# Replacements in a minibinder against a bacterial CdiA-CT RNase A domain

The target was a CdiA-CT RNase A domain-containing protein from Acidobacteriota.

Target sequence: MRLLRRFTLFATLALMLASCSAPPEQRTSPTPLTRESATLRDLSQDEAAGGHTLRKHVGRTDDDLRQRLARERNISAASTYTDRPTAEQAVGAALQQDRSQITAWLNRSGGHPNLVLDYHAPQPVGRTLRRGASTPEPCNQATIVLKYDGASDYHVLTSYPECR

Starting binder: QQQISIQQVKEDMDEMFQDMDDDMLDEFEEQFGKEAYRQFIAMYEKMEKDLLALAKSGNYKEYNRLRKEYKKEFFAQFQRFMRRR

A model of the two together, with the target as the first chain:
Amino acid sequence: MRLLRRFTLFATLALMLASCSAPPEQRTSPTPLTRESATLRDLSQDEAAGGHTLRKHVGRTDDDLRQRLARERNISAASTYTDRPTAEQAVGAALQQDRSQITAWLNRSGGHPNLVLDYHAPQPVGRTLRRGASTPEPCNQATIVLKYDGASDYHVLTSYPECR
Amino acid sequence: QQQISIQQVKEDMDEMFQDMDDDMLDEFEEQFGKEAYRQFIAMYEKMEKDLLALAKSGNYKEYNRLRKEYKKEFFAQFQRFMRRR
Repeated sequence: MRLLRRFTLFATLALMLASCSAPPEQRTSPTPLTRESATLRDLSQDEAAGGHTLRKHVGRTDDDLRQRLARERNISAASTYTDRPTAEQAVGAALQQDRSQITAWLNRSGGHPNLVLDYHAPQPVGRTLRRGASTPEPCNQATIVLKYDGASDYHVLTSYPECR
Repeated sequence: QQQISIQQVKEDMDEMFQDMDDDMLDEFEEQFGKEAYRQFIAMYEKMEKDLLALAKSGNYKEYNRLRKEYKKEFFAQFQRFMRRR
């Protein structure tokens, strides 16, 4: 599929929505006074747009990390968020923290190569297995990569814990 | 007096990537690290700044010369990273 054929990805999105068997029962709107609780990033929307955080970097086993290092000889580490809520909280916080940088990037008059963001969490968000190490280490730092989708829109292409 | 619009500069800058594998571009930071990616993008941003300035000043002959040279240089830098694999 060519990237210039933009509607092919949206057909896949429609199929994903049709496979949901239970509608969400979350019809209650939060009160306006709980704005801090709305920082979570729904990474499933990013995955539908072409991102790979959920399938590559969430809830991976130690064997998954080892297999990735064996398969991808260039990378210095393989990492995973602990679980989906942790990933969505970390990514949501990063996007809020860097809102000014993201807005500047979206408003460029020229091209929009992928934007790389750094986030430091107060607690570990997952773990990182460095090449040559026997066990993964807890990690409270994350990388978030944004891909431009045109018309001042973007998606999270990938995100993962990344420590030194 | 031939003008090069901001939209034309945008299209020319997008063309800088046309011969690069999009999957490798999307994985560039994870494959080669954040510093390598930021240096690669700094090169891209310098090229964009230079071409935009030439377009705004009306120096269209130099714009076209430099655009072609920059496309070759940027692709060569991408190939140097791909050879490190």

Every structure and binding outcome here was predicted by computer, and none was measured at the bench.

## 1. p.Glu29Leu

We begin in the binder's second helix, where p.Glu29Leu improved predicted binding. Glu29 had hydrogen-bonded to target Tyr160, but it also sat near the negative charge of target Glu162. Leucine gave up the bond and kept a contact with target Val116, probably relieving repulsion while suiting that nonpolar neighbour.

The binder also resettled. Its Asp26 left target Asn114 and Lys147, while its Ile6, Asp14 and Phe17 reached target Ser109, His112 and Asn114, respectively. This mutant became the parent sequence.

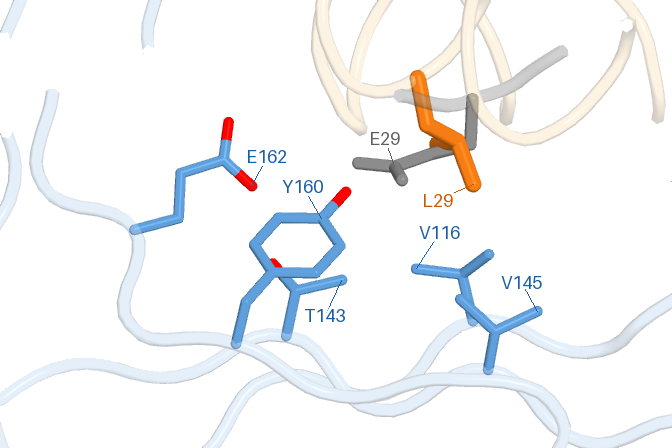
Here is p.Glu29Leu near target Val116, Tyr160 and Glu162, with the old side chain gray, the new one orange and target residues blue. In every panel, a dashed line is a polar contact in that particular model; some don't hold up in repeat predictions, and the text doesn't count them.

## 2. p.Asp14Gln

In the first helix, p.Asp14Gln greatly reduced predicted binding. Aspartate had hydrogen-bonded to the backbone of target His112, whereas the longer, neutral glutamine found no lasting partner. Binder Phe17 also came away from target Pro113 and Asn114, so the bond may have helped hold this helix against the loop. The parent sequence stayed.

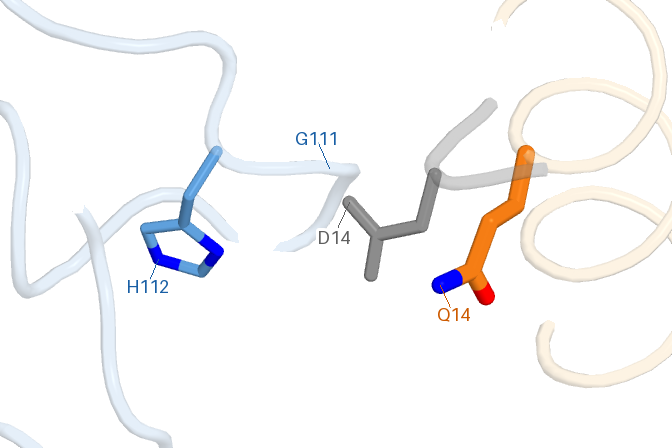
The replacement p.Asp14Gln is shown beside target Gly111 and His112.

## 3. p.Glu48Thr

Predicted binding fell sharply with p.Glu48Thr, in the third helix. Glutamate had formed a salt bridge with target Arg108, rested against Gly110 and hydrogen-bonded to the Gly111 backbone. Threonine held none of these, presumably lacking both the reach and the charge. Several first-helix contacts went too, and the mutant was dropped.

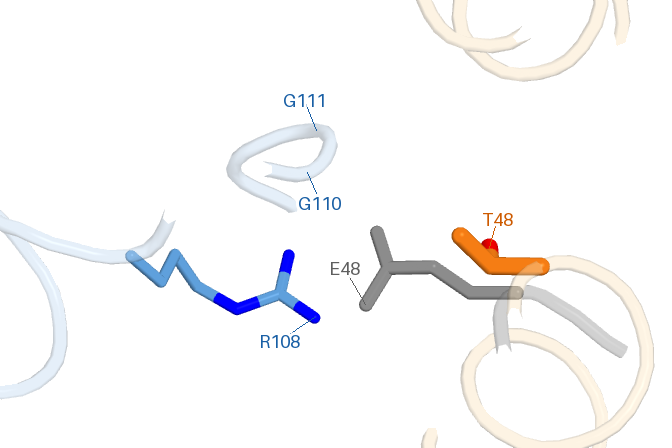
Target Arg108, Gly110 and Gly111 appear with p.Glu48Thr.

## 4. p.Asp22Gly and p.Tyr44Asn

Together, p.Asp22Gly and p.Tyr44Asn left predicted binding much reduced. In the second helix, glycine removed a salt bridge to target Lys147 and a contact with Leu157. In the third, asparagine lost the tyrosine's hold on target Pro113. The binder moved, and either loss could have been responsible. Neither replacement was kept.

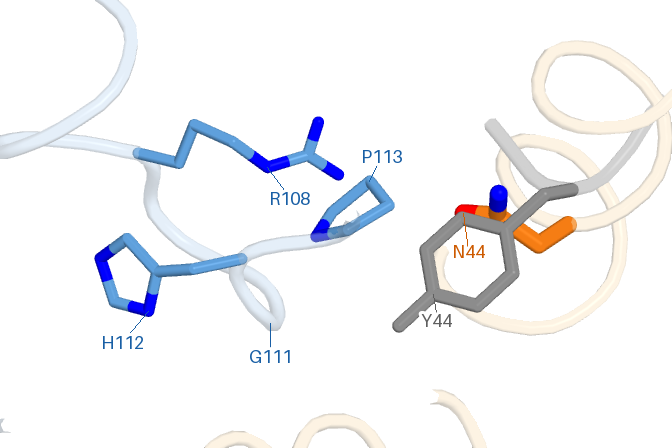
This view shows p.Tyr44Asn with target Arg108, Gly111, His112 and Pro113.

## 5. p.Phe17Val and p.Leu29Ile

The pair p.Phe17Val and p.Leu29Ile reduced predicted binding severely. Valine no longer reached target Pro113 and Asn114, where the phenyl ring had lain. Isoleucine, which branches closer to the backbone than leucine, only grazed target Val116 and its neighbours. Both positions stayed hydrophobic, so size or shape probably mattered, though their effects could not be separated. The parent sequence stood.

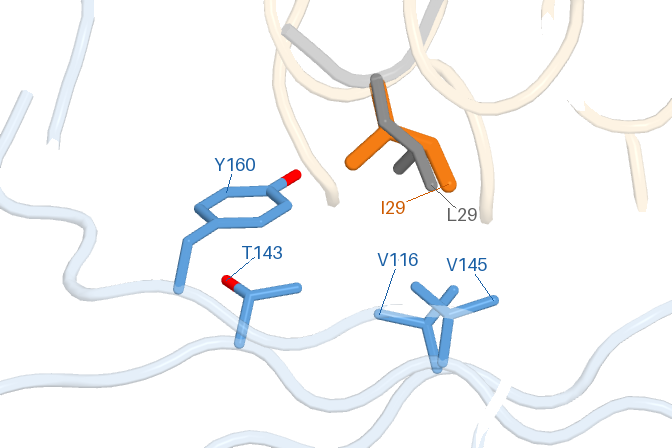
The replacement p.Leu29Ile is drawn among target Val116, Thr143, Val145 and Tyr160.

## 6. p.Glu30Asn and p.Glu48Tyr

A large reduction in predicted binding followed p.Glu30Asn with p.Glu48Tyr. Binder Glu30 had paired with target Arg68, touched Ile75 and Tyr160, and bonded through its backbone to Ser76. Asparagine retained only Ile75. Tyr48 made hydrogen bonds to target Ser109 and Gly110 but gave up the Arg108 salt bridge. The binder shifted, and the new bonds apparently could not offset the losses. This mutant was set aside.

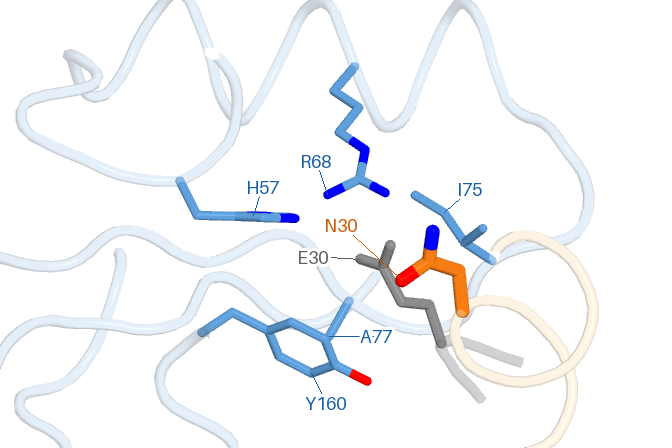
Target His57, Arg68, Ile75, Ala77 and Tyr160 surround p.Glu30Asn.

## 7. p.Asp14Asn and p.Glu27Gln

With p.Asp14Asn and p.Glu27Gln, predicted binding was far lower. Each turned an acid into an amide of similar size. Asn14 merely brushed target Gly111 and His112, without the backbone bond, and Gln27, in the second helix, lost the hydrogen bond to target Asn74. The binder's placement changed as well. Carboxylates are stronger hydrogen-bond acceptors than amides, which may have mattered at either site. The parent sequence was retained.

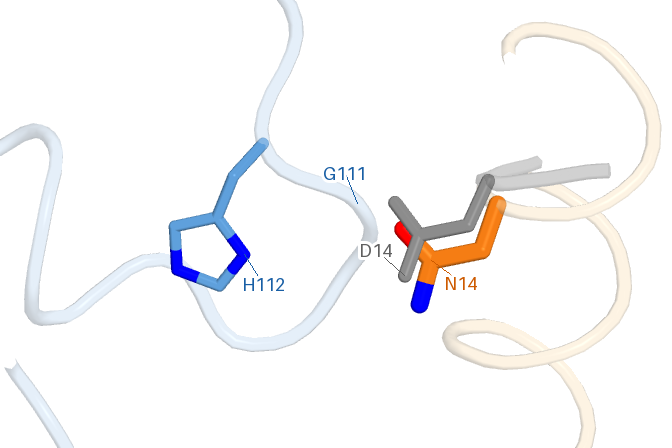
Here p.Asp14Asn appears next to target Gly111 and His112.

## 8. p.Asp23Glu

Lengthening a second-helix acid, p.Asp23Glu, reduced predicted binding. Aspartate had only just reached target Lys56, while glutamate formed a salt bridge with it, and binder Leu25 gained a contact with target Asn114. These contacts did not explain the decline, a reminder that an extra salt bridge need not help. The replacement was not kept.

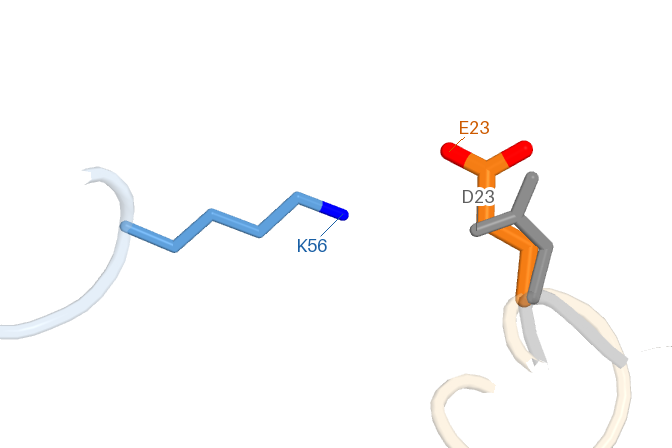
The replacement p.Asp23Glu is shown with target Lys56.

## 9. p.Glu45Lys

Reversing a charge in the third helix, p.Glu45Lys, cut predicted binding steeply. The glutamate's salt bridge with target Arg108 gave way to two positive groups side by side. Their repulsion probably disturbed the fit along this loop, since first-helix contacts with target Ser109, His112 and Pro113 also disappeared. The parent sequence remained.

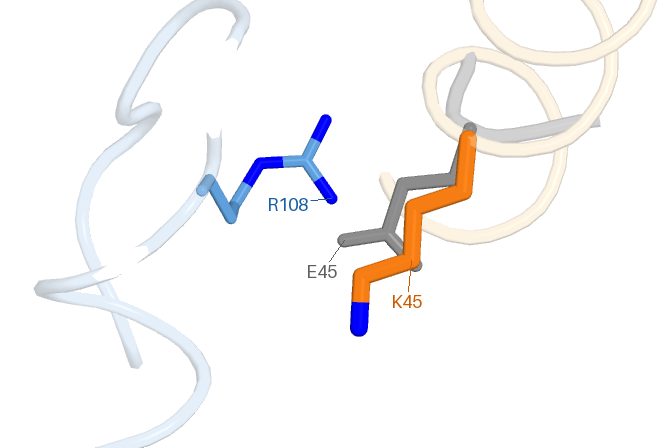
Target Arg108 is drawn with p.Glu45Lys, the old binder overlaid on the new pose.

## 10. p.Glu27Asn and p.Tyr44Phe

Predicted binding was strongly reduced by p.Glu27Asn with p.Tyr44Phe. The shorter Asn27 let go of target Asn74 and only skimmed Glu72 and Ile75. Phe44 still lay against target Pro113, as tyrosine had. The visible loss was therefore at position 27, but a cost from removing the tyrosine hydroxyl could not be excluded. Both were discarded.

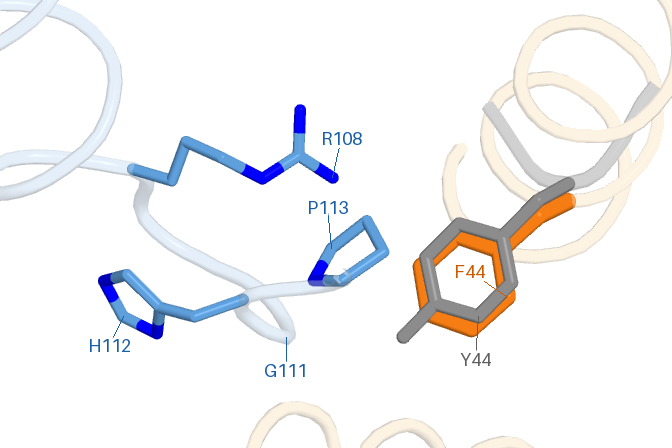
This close-up shows p.Tyr44Phe with target Arg108, Gly111, His112 and Pro113.

## 11. p.Lys10Ile and p.Tyr44Phe

Combining p.Lys10Ile with p.Tyr44Phe reduced predicted binding by a wide margin. In the first helix, isoleucine kept the lysine's contact with target Gly110 and added Ser109, which binder Ile6 lost. Phe44 again met target Pro113. So little changed that the contacts offered no clear explanation. Phe44 was shared with the previous mutant, making it a suspect, but it was never tested alone. The parent sequence stayed.

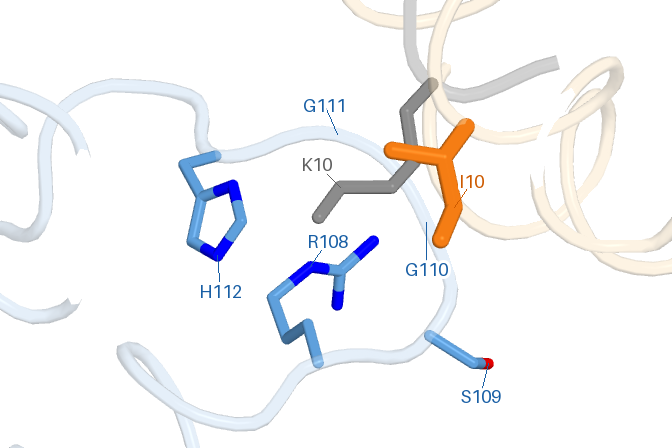
The replacement p.Lys10Ile is seen beside the target loop from Arg108 to His112.

## 12. p.Lys10Glu and p.Glu30His

Predicted binding improved with p.Lys10Glu and p.Glu30His. Glu10 touched target His112 as well as Gly110, and an acid may suit a loop that carries Arg108. His30 exchanged the salt bridge to target Arg68 for a hydrogen bond and close packing. Unlike Asn30 earlier, it preserved the contacts with target Ser76 and Tyr160, along with Ile75.

Binder Asp26 left target His52 and Lys56 and took up a salt bridge with Arg68, although this put it near the target's acidic Glu72. Neither replacement could be credited alone, and both entered the new parent sequence.

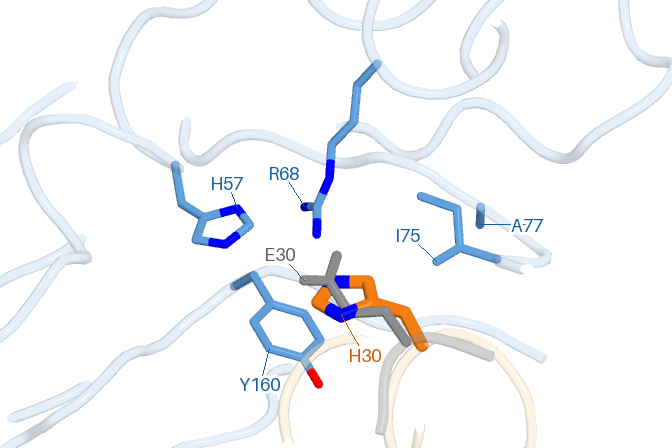
Here p.Glu30His is shown among target His57, Arg68, Ile75, Ala77 and Tyr160.

## 13. p.Glu27Gln and p.Lys34His

The mutant carrying p.Glu27Gln and p.Lys34His showed greatly reduced predicted binding. Gln27 again lost target Asn74. In the third helix, Lys34 had formed salt bridges with target Asp118 and Glu162 and a hydrogen bond with Thr143. Histidine bonded to Asp118 and the Val116 backbone instead, while binder Arg38 lost its bond to that backbone. A shorter, largely neutral ring probably served this acidic patch poorly, though Gln27 may have shared the blame. Neither went forward.

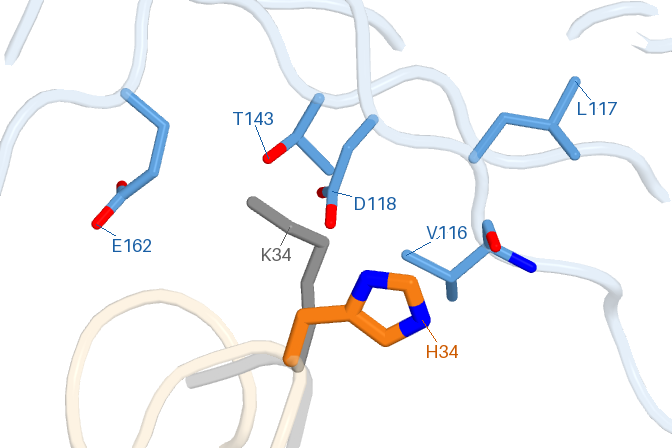
Target Val116, Leu117, Asp118, Thr143 and Glu162 frame p.Lys34His.

## 14. p.Lys34Arg and p.Tyr44Met

After p.Lys34Arg and p.Tyr44Met, predicted binding dropped heavily. Arginine reproduced the lysine's contacts, but methionine did not hold target Pro113. The binder repositioned, its Asp14 leaving target His112 and its Phe17 and Tyr37 leaving Asn114. Aromatic rings stack well against proline, so the missing ring was a plausible cause, although arginine's bulk may also have contributed. The parent sequence stood.

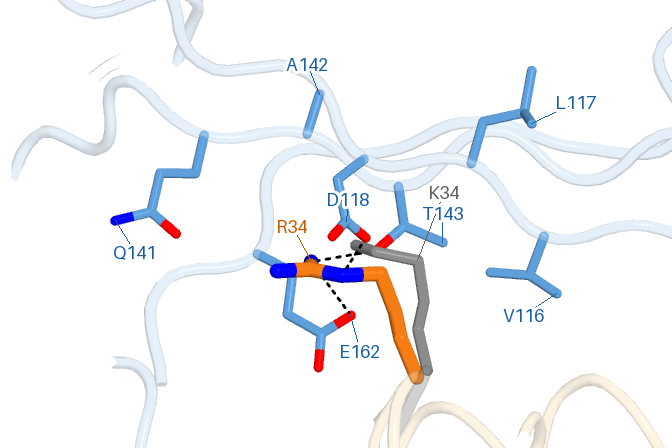
With the old binder overlaid on the new pose, p.Lys34Arg appears near target Val116, Asp118, Thr143 and Glu162.

## 15. p.Asp22Ser and p.Glu27Asp

Predicted binding was much reduced with p.Asp22Ser and p.Glu27Asp. Serine stayed against target Leu157 but traded the Lys147 salt bridge for a hydrogen bond to His52. Asp27 left target Asn74 and paired with Arg68, close to the negative charge of Glu72. The new partners seemed poor substitutes for the old, and the mutant was not kept.

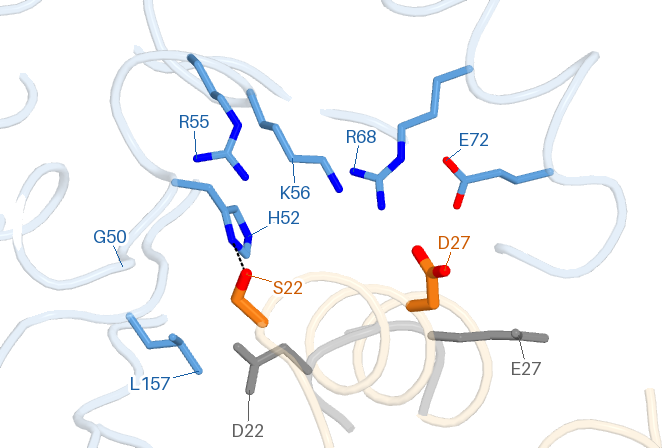
The replacements p.Asp22Ser and p.Glu27Asp are shown with target His52, Lys56, Arg68, Glu72 and Leu157.

## What the target wants from a binder

The best design was mutant 12, carrying p.Lys10Glu, p.Glu29Leu and p.Glu30His. Its predicted binding was greatly improved over the start, and its interface was modelled with confidence.

Final binder: QQQISIQQVEEDMDEMFQDMDDDMLDEFLHQFGKEAYRQFIAMYEKMEKDLLALAKSGNYKEYNRLRKEYKKEFFAQFQRFMRRR

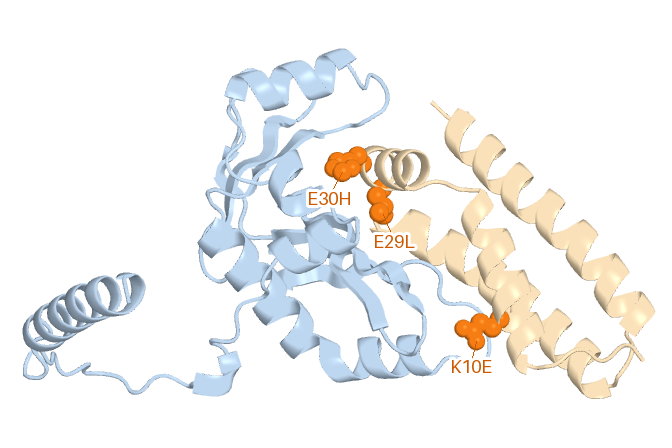
The whole final complex shows the target in pale blue, the binder in pale orange and the changed side chains as orange spheres.

Along the target loop from Arg108 to Asn114, the predictions favoured acids and rings. Single replacements supported binder Asp14 at the His112 backbone and binder Glu45 and Glu48 at Arg108. Paired replacements gave weaker support for binder Glu10 beside this loop, and for Phe17 and Tyr44 against target Pro113.

At target Val116, the predictions favoured leucine at binder position 29, with Lys34 reaching the target's acidic Asp118 and Glu162. Binder Tyr37, Arg38 and Ile41 also lined the interface but were never varied. Elsewhere, the preferred design placed His30 against target Arg68, Ile75 and Tyr160, Glu27 at target Asn74, and Asp22 at target Lys147, all on evidence from paired replacements.

The predictions argued against a positive charge facing target Arg108, an acid at binder position 29, and shortening or neutralising the acids that reached the target's loops. Even conservative replacements often came with reduced predicted binding, and a new contact was no guarantee of improvement.